The target is a DUF1918 domain-containing protein from Actinomycetota.

Target sequence: MTSSTDNDELKVNAKVVAKDDLPGVPAGTPGRVTLKNGFRWTRYRVEFDNGVGIGSLDRAQLVPRKEYEAQQKAAG

Starting nanobody, numbered sequentially along the chain: QLQLVESGGGLVQAGGSMRLSCAASGSIDDYEDGWHRQAPGKQRELVAAINDGRTYYDDSVKGRFTISRDNTKNTVYLQMNSLKVEDTAVYYCARPDLYYNFQTYWGQGTQVTVSS

In silico complex, binder last:
Amino acid sequence: MTSSTDNDELKVNAKVVAKDDLPGVPAGTPGRVTLKNGFRWTRYRVEFDNGVGIGSLDRAQLVPRKEYEAQQKAAG
Amino acid sequence: QLQLVESGGGLVQAGGSMRLSCAASGSIDDYEDGWHRQAPGKQRELVAAINDGRTYYDDSVKGRFTISRDNTKNTVYLQMNSLKVEDTAVYYCARPDLYYNFQTYWGQGTQVTVSS
Repeated sequence: MTSSTDNDELKVNAKVVAKDDLPGVPAGTPGRVTLKNGFRWTRYRVEFDNGVGIGSLDRAQLVPRKEYEAQQKAAG
Repeated sequence: QLQLVESGGGLVQAGGSMRLSCAASGSIDDYEDGWHRQAPGKQRELVAAINDGRTYYDDSVKGRFTISRDNTKNTVYLQMNSLKVEDTAVYYCARPDLYYNFQTYWGQGTQVTVSS
């Protein structure tokens, strides 16, 4: 079963933002998921809008862009 | 190119134990390693996985199998205890690329046969 309640997994082409600083990518930099892999734990490759591509990213290192924007509005 | 070589398989009686080894060649990256198995006439299935101290086990092997990794030897192990006839399969180690081309590397497989 692929449960509709179960995972926060990103799709290829998902728009994301770096949650914290990454090598060459400041926190808040937007990007796009280009690839994903893993048996049990999904890891991502993101091409960030500043021209930097980073692989082996964990889901926790990325925030979906719409979620990030909502968080920014809530913070005021 | 990463290459994976399994060893340690063979014939064992039910209730017995066996340890599989998977030696990796090439550069060492800290990624997920998995043991998969394929029984005759069945699809290949993930049995156990390890990533940076986290482990996963299929329900059919929990409490009986233990995956471990020795980074100094670039080797992944599967300790199999309390073996059952239904554990009979070809066991493959595998490592997904998580940095560049995102393809998965597979070993050649090692036969484990559990006799009653």

All structures and binding effects described here are computed predictions, not measurements.

What happens when the binder takes E32V and Y56Q? Predicted affinity falls. Originally, Glu32 in CDR1 hydrogen-bonds to the backbone of target Phe39 and Arg40, while Tyr56 in CDR2 rests against target Arg40 and Trp41. The variant cannot be placed reliably. Valine cannot make those side-chain hydrogen bonds and glutamine has no ring, so either loss could matter.

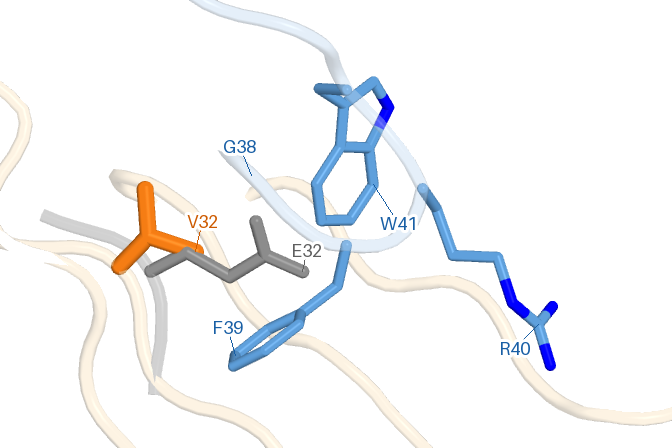
E32V beside target Gly38, Phe39, Arg40 and Trp41, with the old side chain gray, the new one orange and target residues blue. Only one of the repeated predictions is pictured each time, with dashes for its possible hydrogen bonds; the text goes by what most predictions agree on, which may be fewer bonds.

How do Y31F and R54L fare? They are predicted to be harmless, without improving on the starting design, which remains the current lead. Leucine at binder position 54 keeps arginine's packing against target Trp41 and removes a positive charge near target Arg43, so that repulsion seems to cost little. Neither ring at binder position 31 makes lasting contact.

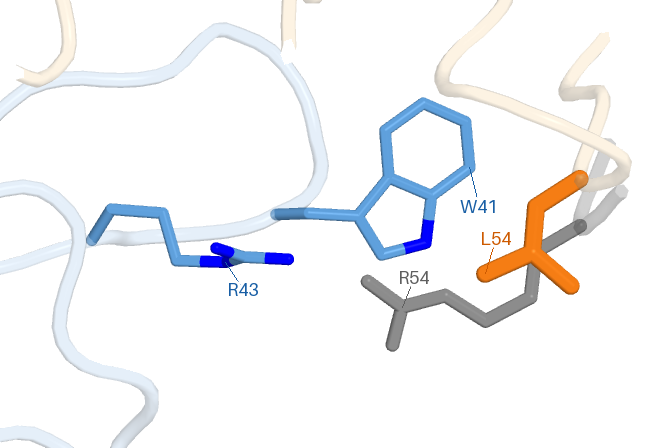
R54L with target Trp41 and Arg43.

What if Y31F comes with F102S? Predicted affinity holds steady. In CDR3, Phe102 lies across target Leu35, Lys36, Asn37, Tyr44 and Arg45. Serine gives up that packing, but keeps the backbone hydrogen bond to target Asn37 and adds a bond to the backbone of Lys36. Binder Leu98 takes over part of the vacated surface, which may compensate, while Phe31 only grazes the target.

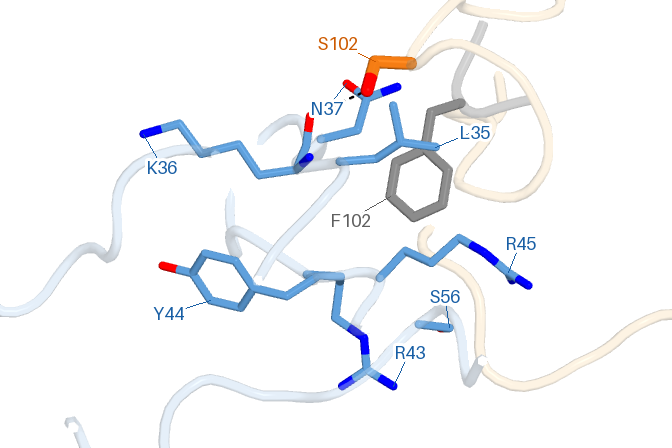
F102S with target Leu35 to Asn37, Arg43 to Arg45, and Ser56.

Do E32D and Y99R make a difference? The variant scores level with the current lead. The shorter Asp32 trades its hold on the target's Gly38 to Trp41 loop for a salt bridge with Arg43, an option valine lacked. Binder Arg99 loses tyrosine's packing against target Gly55 and Ser56 but still bonds to Arg45 through its backbone.

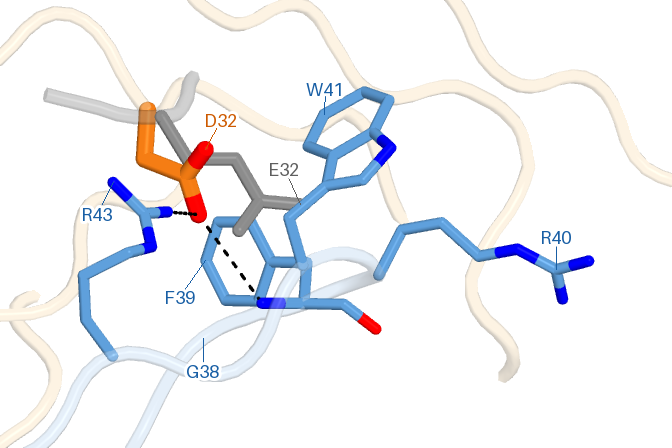
E32D with target Gly38 to Trp41 and Arg43.

What comes of T55I with Y99E? Predicted binding is about the same. Binder Glu99 forms a salt bridge with target Arg45, perhaps just offsetting the packing and backbone bond that tyrosine supplied. Binder position 55 only brushes target Trp41 either way, and new contacts from binder Asp30, Tyr31 and Asn51 bring no net gain.

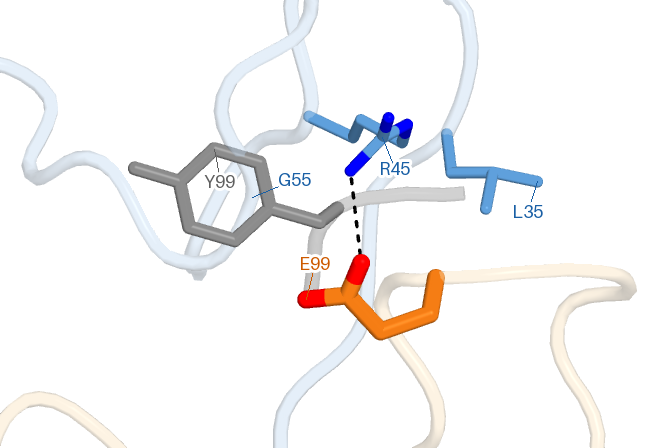
Y99E with target Leu35, Arg45 and Gly55, the old binder laid onto the new pose.

And Y99E paired with F102W? This is an equally good predicted binder. The larger Trp102 keeps phenylalanine's contacts and also reaches target Arg43. However, Glu99 finds no stable partner, and binder Leu98 stops packing against target Ser56, so gains and losses may cancel.

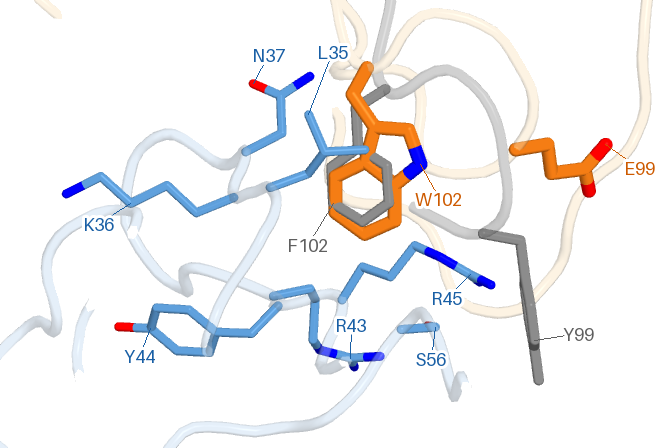
F102W and Y99E with target Leu35 to Asn37, Arg43 to Arg45, and Ser56.

Where do N51D, Y99E and N101T leave the design? Predicted affinity is essentially unchanged. Binder Asp51 stays against target Trp41 and gains a salt bridge with Arg43. Glu99 keeps only its backbone bond to target Arg45, and Thr101 comes into faint contact with target Leu35. An added charge pair evidently does not guarantee a predicted gain.

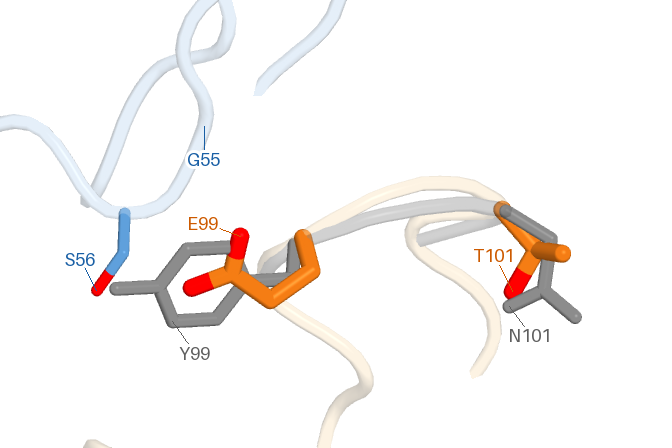
Y99E and N101T with target Gly55 and Ser56.

What do two tyrosines, G34Y and A94Y, do? They are predicted to diminish binding sharply. Binder Ala94 packs against target Phe39, and binder Gly34 just reaches the same ring. No dependable pose emerges for the variant. The small residues probably leave room for Phe39 that tyrosines would fill.

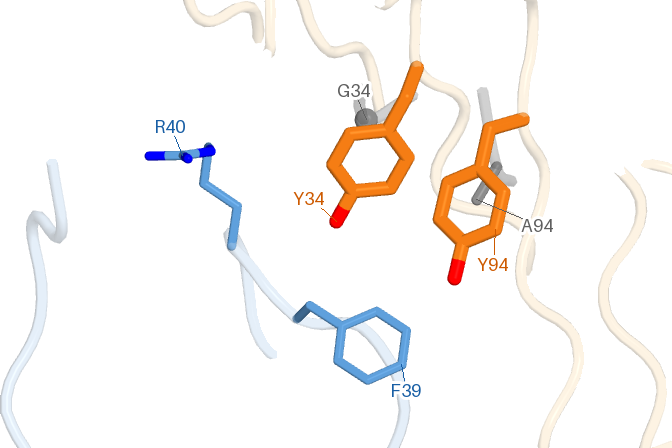
G34Y and A94Y with target Phe39 and Arg40.

How about G34D, D97E and F102R? The variant scores far below the current lead, and its placement is uncertain. Aspartate would put a charge where binder Gly34 borders the nonpolar target Phe39, a plausible penalty. But arginine also replaces the broadly packed Phe102, and glutamate replaces Asp97, whose backbone bonds to target Asn37, so the cause cannot be singled out.

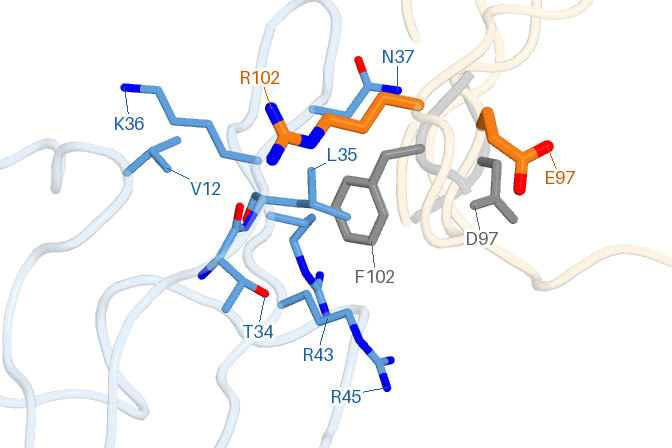
F102R and D97E near target Leu35 to Asn37, Arg43 and Arg45, the variant laid onto the earlier design's pose.

What follows from A49Y and Y100R? The pair is predicted to be harmful. Binder Ala49 sits against target Trp41, whereas Tyr100 only skims target Leu35 and Arg45. Crowding near Trp41, or a positive charge near Arg45, could be responsible, but the variant has no trustworthy pose to settle it.

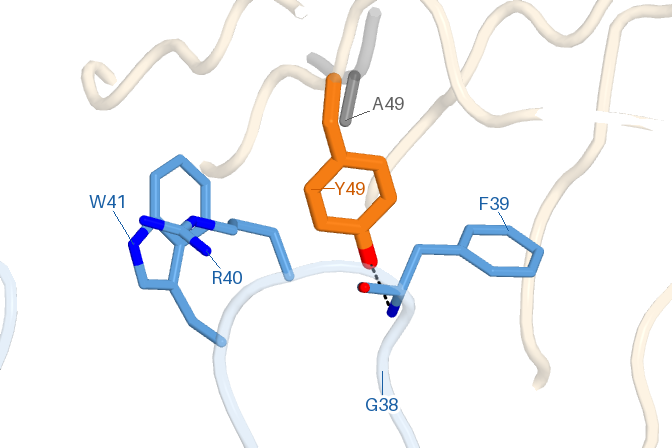
A49Y with target Gly38 to Trp41.

Does the design respond to two amides, D97N and L98Q? It scores about even with the current lead. Binder position 97 bonds to target Asn37 through its backbone, which asparagine preserves. Gln98 keeps most of leucine's packing and the backbone bond with target Ser56, and adds bonds to the backbone of target Asn37 and Trp41. These may merely repay the cost of taking an amide out of water.

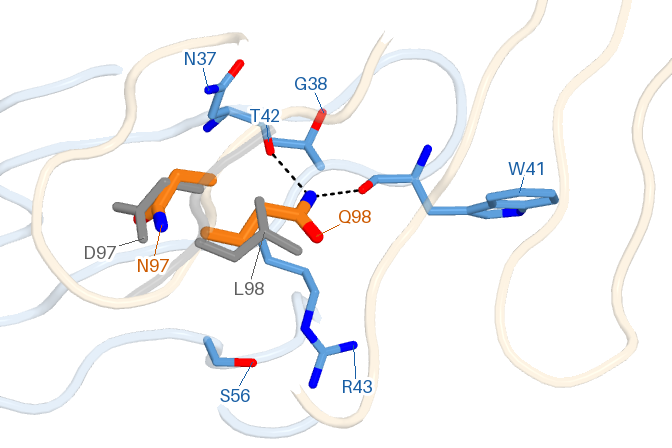
L98Q and D97N with target Asn37, Gly38, Trp41 to Arg43, and Ser56.

What is the effect of P96V, N101T and T104S in CDR3? They are predicted to boost binding greatly, and all three enter the current lead. Val96 keeps proline's packing against target Asn37 and Phe39 but leaves Gly38. Where Thr104 rested on target Phe39, Ser104 hydrogen-bonds to Asn37, and Thr101 lightly touches target Leu35.

Elsewhere, binder Leu46 gains packing against target Arg40 and binder Phe102 against target Arg43, while binder Leu98 and Tyr99 lose some. Removing proline's rigid ring may let the loop settle differently, and serine's hydroxyl suits the target's amide, but no mutation is tested alone.

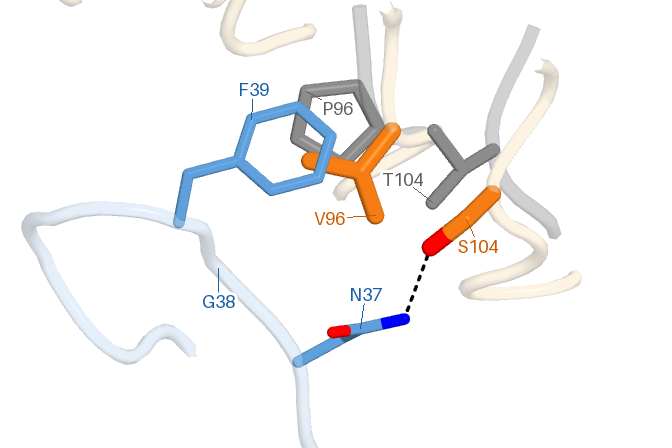
P96V and T104S with target Asn37, Gly38 and Phe39.

How do T55I and Y99E behave in this background? Predicted affinity rises, and both are carried forward. Ile55, like threonine, hardly meets target Trp41. Glu99 keeps the backbone bond to target Arg45 and loses tyrosine's packing against Gly55. These contacts do not explain the gain, but the same pair was neutral earlier, so its effect appears to depend on the surrounding sequence.

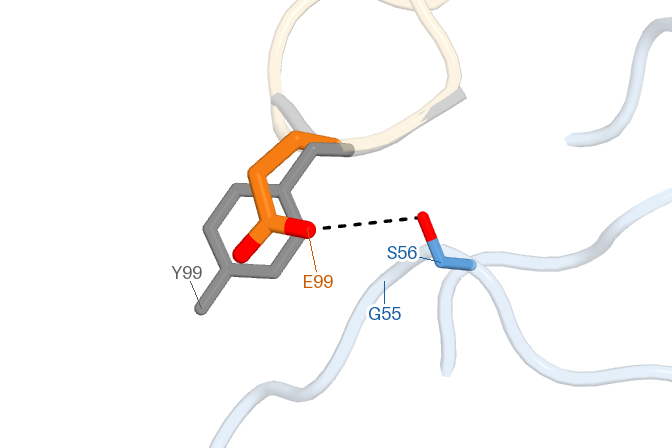
Y99E with target Gly55 and Ser56.

What about I28L and I50V? The variant is a better predicted binder and becomes the current lead. Binder position 28 has no persistent target contact before or after, and position 50 stays at the fringe of target Trp41. The contacts offer no explanation, though subtle repacking within the nanobody is possible.

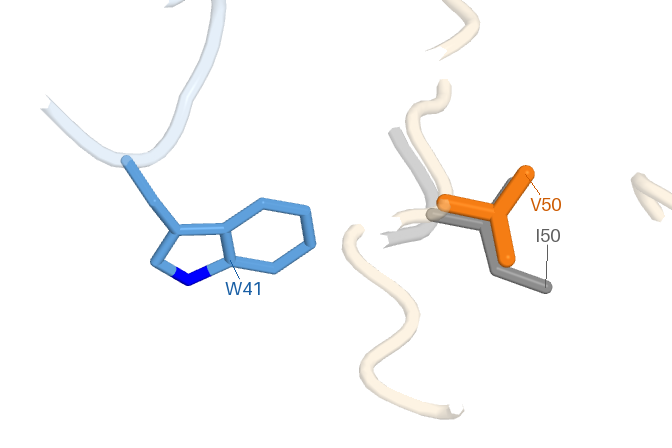
I50V with target Trp41.

What happens when A49Y accompanies N51E? Predicted affinity falls steeply, and neither is kept. Tyr49 reaches target Phe39 as well as Trp41, and Glu51 replaces asparagine's hydrogen bond to target Arg43 with a salt bridge. Yet binder Leu46 loses target Phe39, and binder Asp30 loses its salt bridge to Arg43 and its hydrogen bond to Ser56. The longer side chains seem to displace existing partners.

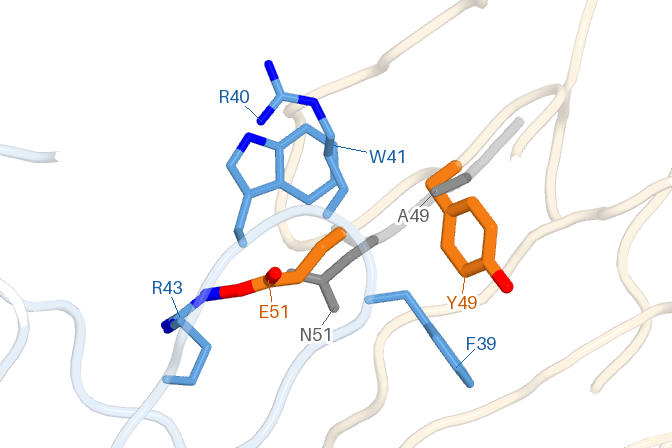
N51E and A49Y with target Phe39, Arg40, Trp41 and Arg43.

How does the current lead take G34E and Y100F? The result is a much poorer predicted binder and is set aside. Both positions remain marginal contacts, 34 with target Phe39 and 100 with target Leu35 and Arg45. However, binder Glu32 loses packing against target Phe39 and Arg40, and binder Leu46 loses Arg40 too. Glutamate probably disturbs the fit around this loop, consistent with the other Gly34 replacements, though none is isolated.

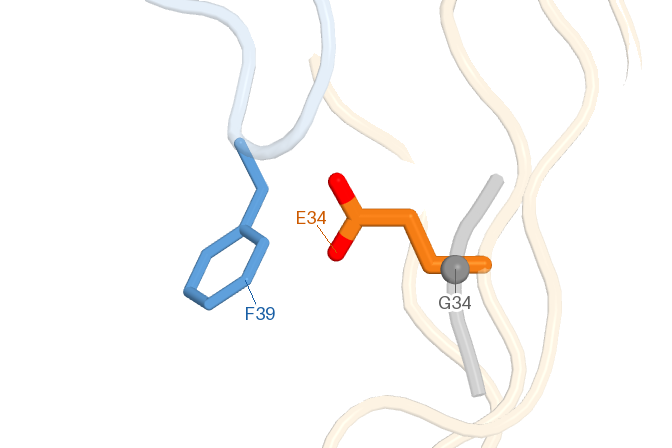
G34E with target Phe39.

The best design overall carries I28L, I50V, T55I, P96V, Y99E, N101T and T104S, and is a far better predicted binder than the start, with a confidently modelled interface.

Its sequence: QLQLVESGGGLVQAGGSMRLSCAASGSLDDYEDGWHRQAPGKQRELVAAVNDGRIYYDDSVKGRFTISRDNTKNTVYLQMNSLKVEDTAVYYCARVDLEYTFQSYWGQGTQVTVSS

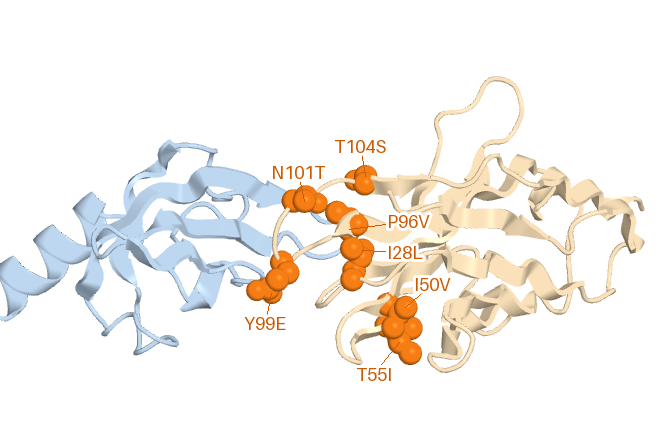
The whole final complex, with the target pale blue, the binder pale orange and side chains that differ from the start as orange spheres.

The predictions favor a binder that cradles the target loop bearing Phe39 and Trp41. Binder His36, Leu46, Ala94 and Val96 surround the first ring, while Ala49, Asn51, Arg54 and Tyr56 pack against the second. An acidic side chain suits binder position 32, where glutamate bonds to the loop's backbone, and binder Asp30 pairs with target Arg43.

Along the target's strands, the favored combination has a compact nonpolar residue at binder position 96 and a small hydroxyl at 104, both meeting target Asn37. Binder Phe102 covers a broad patch, although variants with serine or tryptophan there hold their ground. Binder positions 98 and 99 supply backbone hydrogen bonds and tolerate polar side chains.

The predictions argue against bulk or charge at binder position 34 and large rings at 49 or 94, with the caution that each came alongside other mutations. They also give little reason to chase extra salt bridges to target Arg43 or Arg45, especially at the expense of an existing partner.